The target is a TerB family tellurite resistance protein from the Bacteroidota/Chlorobiota group.

Target sequence: MKINVIDGSNYFKGLLLLIRKDKEITEEEVALMKRIGRKLGFDPEFCDDAVREILDNQYIVDEPPIFSSKELAYRFIKDGIKLAFSDARLHPFEEQWLKHTAEKNGIDPGIFSDELKKVFDRNFSSSRLEIDDISIEF

Starting minibinder sequence: GKSLKEQIKELYKETKEALKKMKNSPLLNLIANHQLYTMEEAGDDEEKLKEAKKKMKELLKAIRAQ

Folding the sequences together gives this model.
């Protein structure tokens, strides 16, 4: 799936904002976000700068991203749930933020609930993300 | 006429002006800055400069379509 740079920026920023809600950000999470940025098509120096900029800059508003299509937003929600799932549960603040993001993008609350159940029921590992099949067309 | 570097710098200035009108655009600002840096790294490599110009022009177009 090819996406424009605005959608790609919002996808990357949205995932960074999601993990920023976790007060204990690990080196593994930082490395994962850098890998996601590279997969999207950003160069290594940009990925380093973007991760630092979003995670460290409290002036960046925690506003849900809005995507140009429901299909892309749906993929973002799936990735967000997978990333936020720790110890077979989703933290209430992350769940609320993801639910609000789904609503802002026109995703039915029932669809959101179904995706939560899929991740919970499958005892999910984080080995594959929707973003693995997405890249920016510059 | 204007050099490729001068053209890219003008596109960058237009991009930064367009970004001032956008709310919550920190990554788009960083993208624009990094594209300018890519131009500086290209030196006199005309193929790299043409690619940098294309990327900056597409970024500006995408921002204006918002």
């Amino acid at each position: 799936m090819k996406i424009n740079v605005i959608d790609g920026s919002n996808y990357f920023k949205g995932l960074l904002l999601l993990i920023r809600k976790d007060k204990e950000i690990t080196e593994e999470e930082v490395a994962l976000m850098k890998r996601i940025g590279r997969k999207l098509g950003f160069d290594p120096e940009f990925c380093d700068d973007a991760v630092r900029e979003i995670l460290d800059n409290q002036y960046i508003v925690d506003e849900p991203p809005i995507f140009s299509s429901k299909e892309l937003a749906y993929r973002f929600i799936k990735d967000g749930i997978k990333l936020a799932f720790s110890d077979a549960r989703l933290h209430p603040f992350e769940e609320q933020w993801l639910k609000h993001t789904a609503e802002k993008n026109g995703i039915d609350p029932g669809i959101f609930s179904d995706e939560l159940k899929k991740v919970f029921d499958r005892n999910f590992s984080s080995s594959r993300l929707e973003i693995d099949d997405i890249s920016i067309e510059f | 006429g204007k050099s490729l570097k001068e053209q890219i710098k003008e596109l960058y200035k237009e991009t930064k002006e367009a970004l001032k009108k956008m709310k919550n655009s920190p990554l788009l600002n960083l993208i624009a800055n990094h594209q300018l840096y890519t131009m500086e790294e290209a030196g006199d490599d005309e193929e790299k400069l043409k690619e940098a110009k294309k990327k900056m022009k597409e970024l500006l177009k995408a921002i204006r379509a918002q």

All structures and binding effects described here are computed predictions, and none has been measured.

## Thr38 to Ile

Is the Thr38 to Ile mutant a stronger or weaker binder than the starting design?

Prediction: Neither, about on par with it. Thr38, on the binder's second helix, has no steady contact with the target, and isoleucine only grazes target Asp43. Binder Lys55 gains a salt bridge to that aspartate, but the shifted contacts bring no clear benefit. The starting design remains the running best.

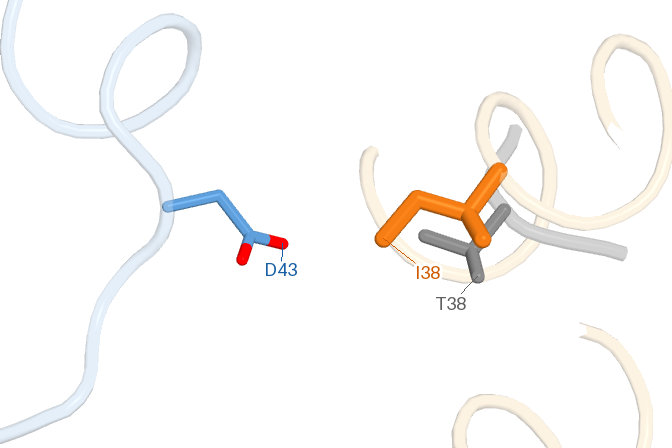
Thr38 to Ile near target Asp43, with the old side chain in gray, the new one in orange and target residues in blue. In every panel, a dashed line is a polar contact in that particular model; a bond that most other predictions lack is treated as absent in the text.

## Leu27 to Asn

Is Leu27 to Asn affinity-enhancing, affinity-reducing or neutral?

Prediction: Affinity-reducing. Leu27, on the second helix, nestles among target Ser9, Phe12, Lys13, Phe46, Ala50 and Ile54. With asparagine, the binder cannot be placed reliably on the target. A polar amide is probably a poor match for this largely hydrophobic patch.

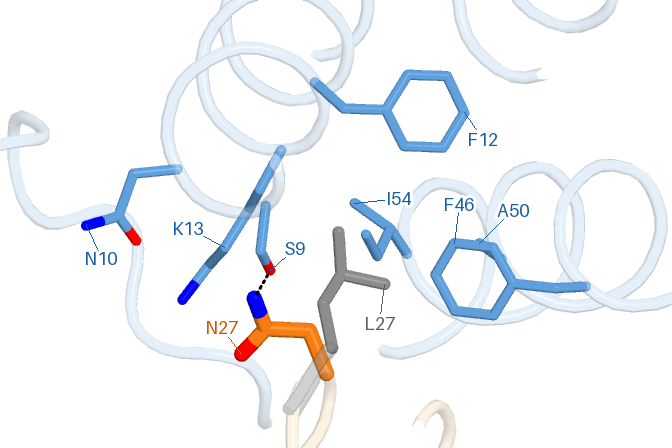
Leu27 to Asn among target Ser9, Phe12, Lys13, Phe46, Ala50 and Ile54.

## Ala62 to Phe

Does the Ala62 to Phe mutant still hold onto the target as well as before?

Prediction: No, it holds on less well. Ala62, on the binder's third helix, rests against target Ile6. The mutant has no dependable bound structure, so the cause is uncertain, but a space that suits a methyl group may be too tight for a ring.

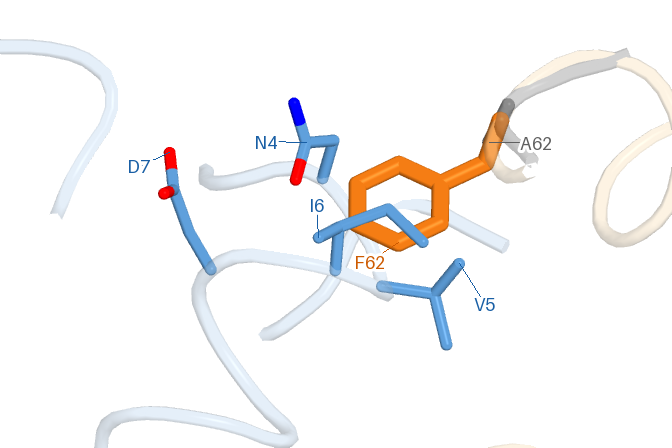
Ala62 to Phe, laid onto the earlier design's pose, beside target Asn4, Val5, Ile6 and Asp7.

## His34 to Tyr

True or false: His34 to Tyr strengthens binding to the target?

Prediction: False; binding gets weaker. His34, on the second helix, lies against target Glu45 and Phe46. Tyrosine leaves the binder's placement in doubt. Its longer side chain may fit poorly here, though there are no reliable new contacts to confirm that.

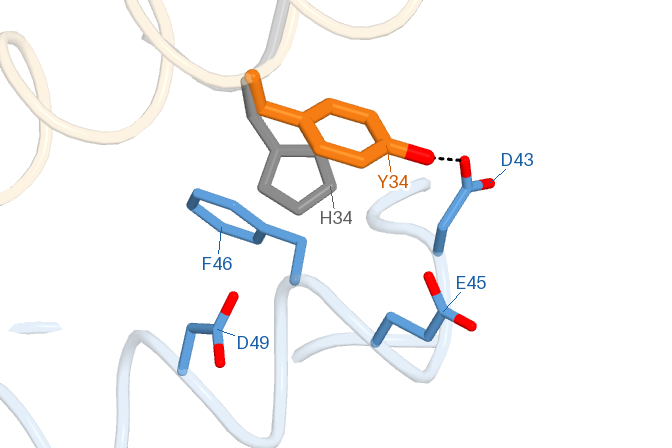
His34 to Tyr beside target Asp43, Glu45, Phe46 and Asp49.

## Gln66 to Lys

Would Gln66 to Lys help or hurt the interaction with the target?

Prediction: Hurt. Gln66, the binder's last residue, touches target Ile6. With lysine, no convincing complex emerges. A positive charge may be less welcome than a neutral amide beside that hydrophobic side chain.

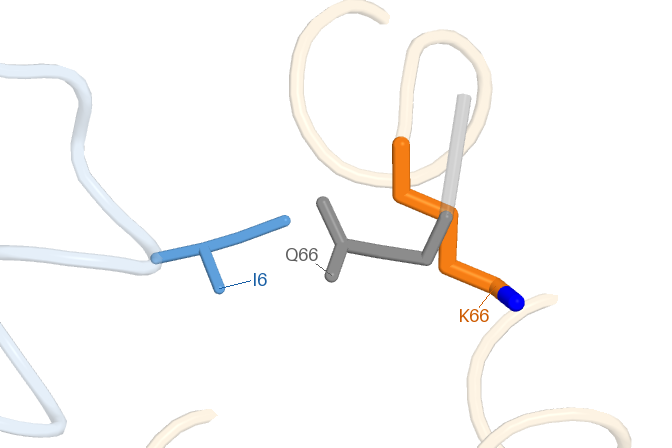
Gln66 to Lys beside target Ile6.

## Leu30 to Asn

Is the Leu30 to Asn mutant a stronger or weaker binder than the running best?

Prediction: Weaker. Leu30, one helical turn from binder Leu27, contacts target Phe46, Asp49 and Ala50. How the asparagine mutant would dock is unclear. The phenylalanine ring probably needs the nonpolar cover that leucine supplies.

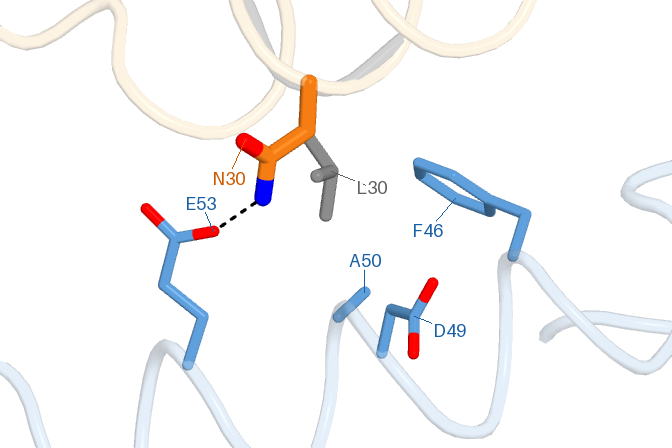
Leu30 to Asn near target Phe46, Asp49, Ala50 and Glu53.

## Ile31 to Met

Should Ile31 to Met be classed as affinity-enhancing, affinity-reducing or neutral?

Prediction: Neutral. Ile31, on the second helix, sits against target Phe42 and Phe46. Methionine keeps both contacts and also reaches target Val5. The cost of ordering its flexible chain may cancel that gain, and the starting design is still the running best.

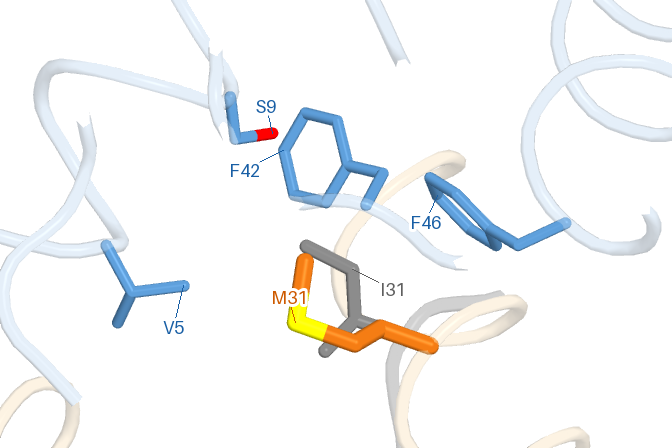
Ile31 to Met among target Val5, Ser9, Phe42 and Phe46.

## Pro26 to Asp

Does the Pro26 to Asp mutant hold onto the target as well as before?

Prediction: Yes, and far better. Pro26, at the start of the second helix, leans on target Lys13 and Ile60. Aspartate keeps the Ile60 contact, forms a salt bridge with Lys13, and both touches target Val61 and hydrogen-bonds to its backbone.

These polar pairings plausibly outweigh the losses nearby, where binder Asn24 gives up a backbone hydrogen bond to target Lys13 and binder Leu27 leaves target Ala50 and Ile54. Asp26 is carried forward in the new running best.

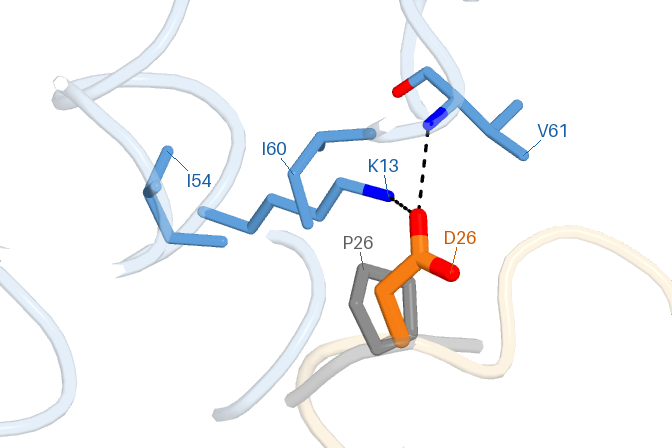
Pro26 to Asp with target Lys13, Ile54, Ile60 and Val61.

## Asp26 to Tyr

True or false: Asp26 to Tyr strengthens binding to the target?

Prediction: False; binding gets much weaker. Tyrosine still touches target Ile60 and finds a hydrogen bond to target Glu53, but the salt bridge to Lys13 and the bond to the Val61 backbone are gone. A large neutral ring apparently cannot stand in for a compact carboxylate.

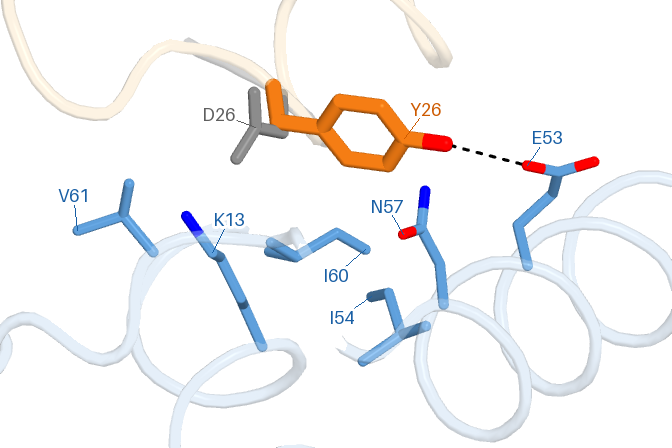
Asp26 to Tyr near target Lys13, Glu53, Ile60 and Val61.

## Glu58 to Ala

Would Glu58 to Ala help or hurt the interaction?

Prediction: Help, by a wide margin. Both side chains, on the third helix, contact target Phe138. Alanine may let that ring settle against a small nonpolar surface with no charge beside it. A like-charge encounter between binder Glu41 and target Glu45 also disappears, which could contribute. Ala58 joins Asp26 in the running best.

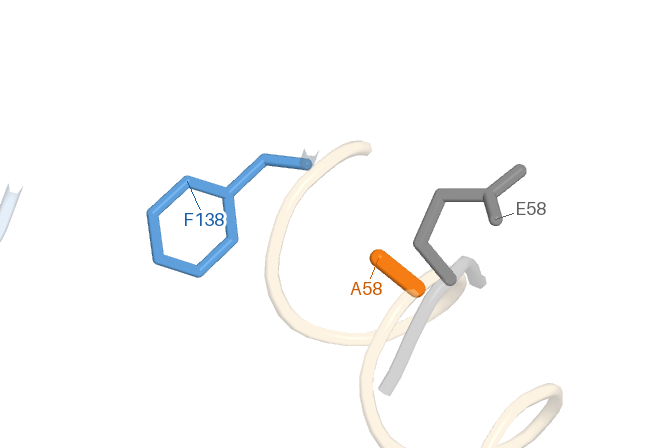
Glu58 to Ala beside target Phe138.

## Leu59 to Phe

Is the Leu59 to Phe mutant a stronger or weaker binder than the running best?

Prediction: Much weaker. Leucine and phenylalanine both meet target Val5 from the third helix, but their neighbors fare differently. In the mutant, binder Lys55 and Ala58 lose target Phe138, and binder Ala62 loses target Ile6. The bulkier ring may prop the helix away from the target.

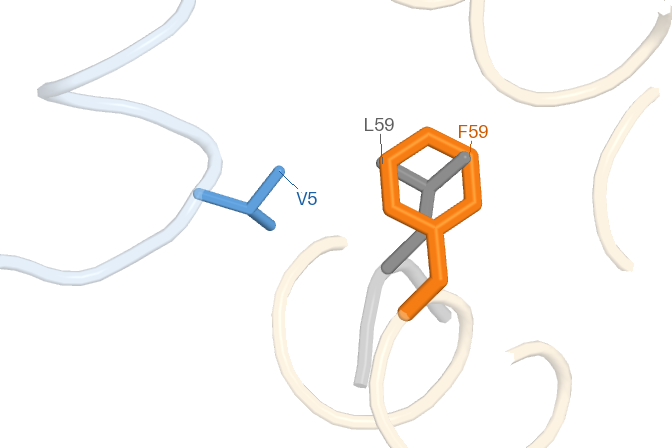
Leu59 to Phe beside target Val5.

## Ala58 to Leu

Is Ala58 to Leu affinity-enhancing, affinity-reducing or neutral?

Prediction: Affinity-reducing. Leucine touches target Phe138 as alanine does, so the contacts alone do not explain the drop. Since alanine outperforms both glutamate and leucine, small size seems to matter here, beyond simply removing a charge.

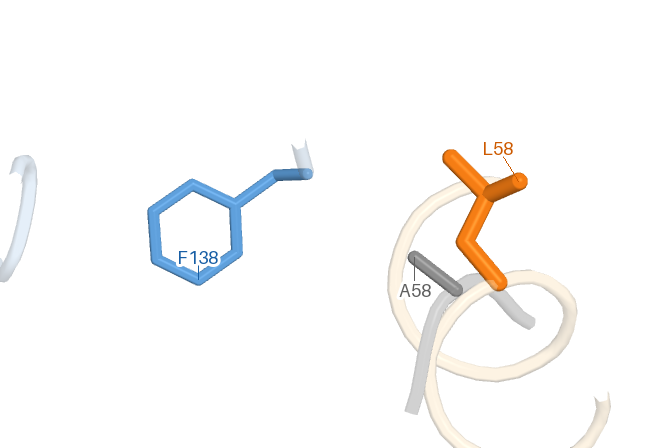
Ala58 to Leu beside target Phe138.

## Ile31 to Ala

Does the Ile31 to Ala mutant still hold onto the target as well as before?

Prediction: No, it holds on less well. Alanine keeps the contact with target Phe46 but no longer reaches Phe42. Binder Leu27 and Leu30 pick up target Ala50, yet that apparently does not make up for the hydrophobic surface removed.

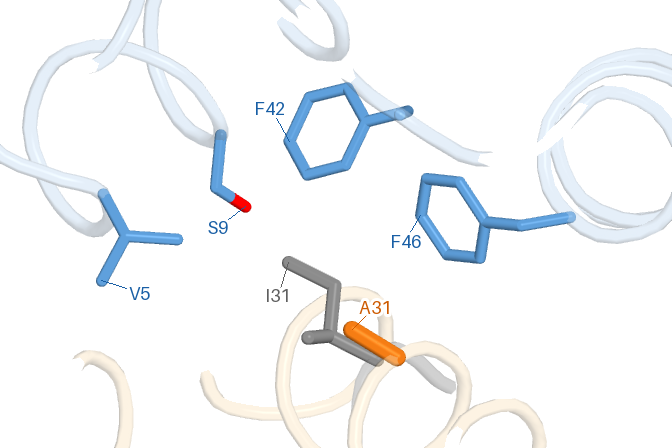
Ile31 to Ala among target Val5, Ser9, Phe42 and Phe46.

## Gln66 to Ala

True or false: Gln66 to Ala strengthens binding to the target?

Prediction: False; binding gets weaker. Glutamine reaches target Ile6, whereas alanine makes no lasting contact with the target. Together with the lysine mutant, this suggests that the binder's last position benefits from a side chain with some length and no charge.

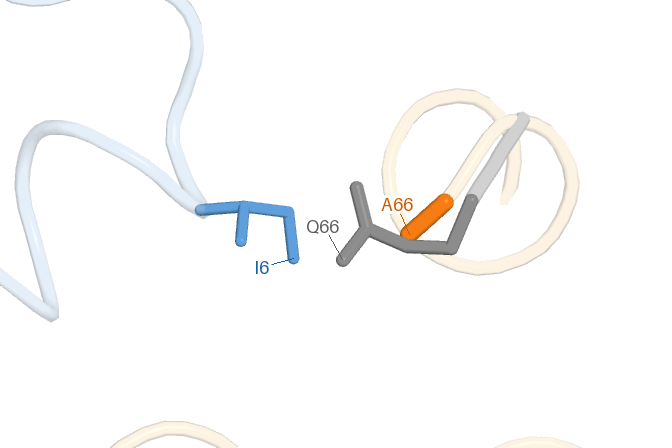
Gln66 to Ala beside target Ile6.

## Leu30 to Val

Would Leu30 to Val help or hurt the interaction?

Prediction: Hurt, and badly. In the running best, Leu30 spans target Phe46 and Glu53, while valine reaches only Phe46. Binder Leu27 also loses target Phe12, and binder His34 loses a hydrogen bond to target Asp43. Being nonpolar seems insufficient: valine is shorter, and its branch next to the backbone is less suited to a helix.

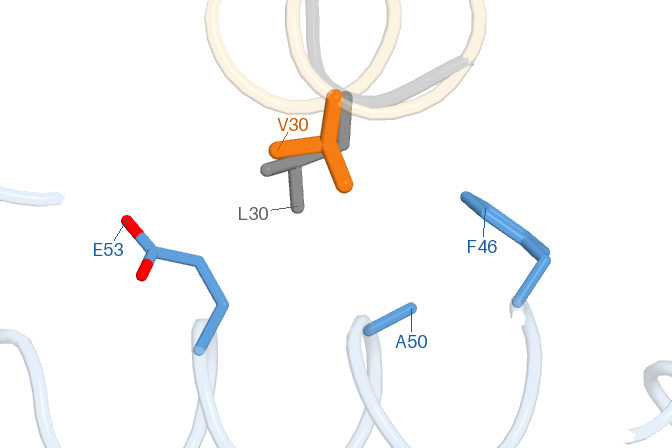
Leu30 to Val near target Phe46, Ala50 and Glu53.

## Leu28 to Val

Is the Leu28 to Val mutant a stronger or weaker binder than the running best?

Prediction: Weaker. Leu28, on the second helix, covers target Ile6 and Ser9, and valine retains only Ile6. Binder Leu27 and Leu30 also trade target Phe12 and Glu53, respectively, for Ala50. The shorter side chain probably seats the helix less well, despite a new contact between binder Met22 and target Ile6.

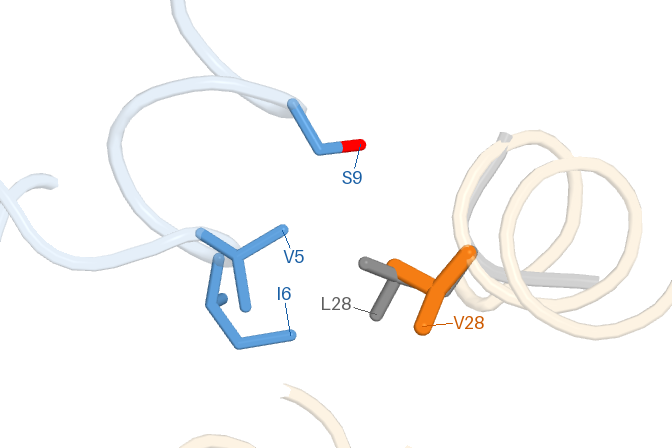
Leu28 to Val near target Val5, Ile6 and Ser9.

## Asp26 to Pro

With Ala58 in place, is Asp26 to Pro affinity-enhancing, affinity-reducing or neutral?

Prediction: Affinity-reducing. Restoring proline removes the links to target Lys13, Ile60 and Val61, leaving only a glancing contact with Glu53. Binder Leu27 shifts from target Ser9, Phe12 and Phe46 toward Ala50 and Ile54. This supports the idea that aspartate anchors this end of the helix.

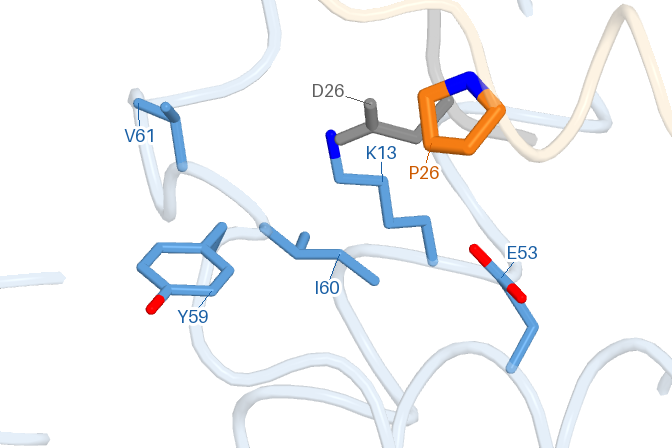
Asp26 to Pro near target Lys13, Glu53, Ile60 and Val61.

## Ile31 to Phe

Does the Ile31 to Phe mutant hold onto the target as well as before?

Prediction: Yes, and even better. Phenylalanine keeps target Phe42 and Phe46 and adds Val5 and Phe138. Methionine also reached Val5, without benefit in the starting design, so the rigid ring and its contact with Phe138 may make the difference. Neighbors adjust too: binder Leu27 exchanges target Phe12 for Ala50 and Ile54, and binder His34 loses its hydrogen bond to target Asp43. Phe31 is carried forward.

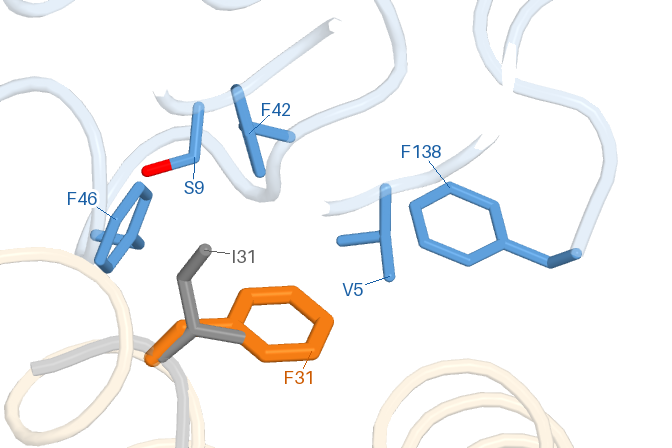
Ile31 to Phe among target Val5, Ser9, Phe42, Phe46 and Phe138.

## What the target wants

The best design overall combines Pro26 to Asp, Glu58 to Ala and Ile31 to Phe. It is predicted to bind far better than the starting design, and its interface is modelled with confidence.

Final sequence: GKSLKEQIKELYKETKEALKKMKNSDLLNLFANHQLYTMEEAGDDEEKLKEAKKKMKALLKAIRAQ

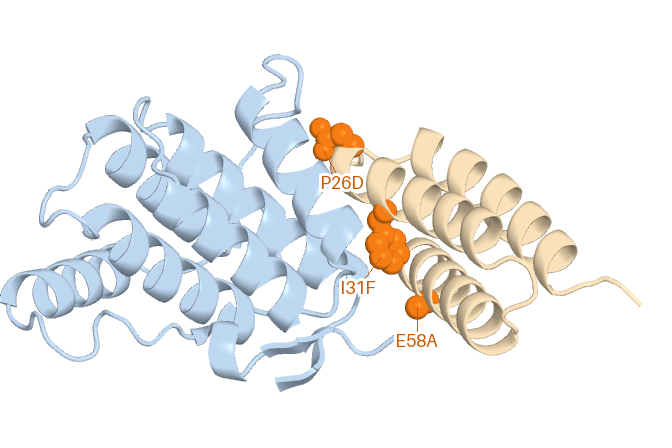
The whole final complex, with the target in pale blue, the binder in pale orange and the side chains that differ from the start as orange spheres.

The predictions favor a hydrophobic face on the binder's second helix. Leu27, Leu30 and Phe31 gather around target Phe46, while binder Leu28 covers target Ile6 and Ser9. Polar residues flank that face: binder Asp26 pairs with target Lys13 and the Val61 backbone, and binder His34 hydrogen-bonds to target Asp49 in the final model.

On the third helix, they favor modest bulk, with alanine at 58 against target Phe138, leucine at 59 against target Val5, and alanine at 62 against target Asn4 and Ile6. Just beyond it, glutamine at 66 does better than lysine or alanine.

They disfavor making binder Leu27 or Leu30 polar, shortening the side chains at 28, 30 or 31, replacing Asp26 with proline or tyrosine, and enlarging those at 34, 58, 59 or 62. Of the places where a new aromatic ring is tried, only position 31 is predicted to gain from it, where it meets a cluster of the target's own phenylalanines.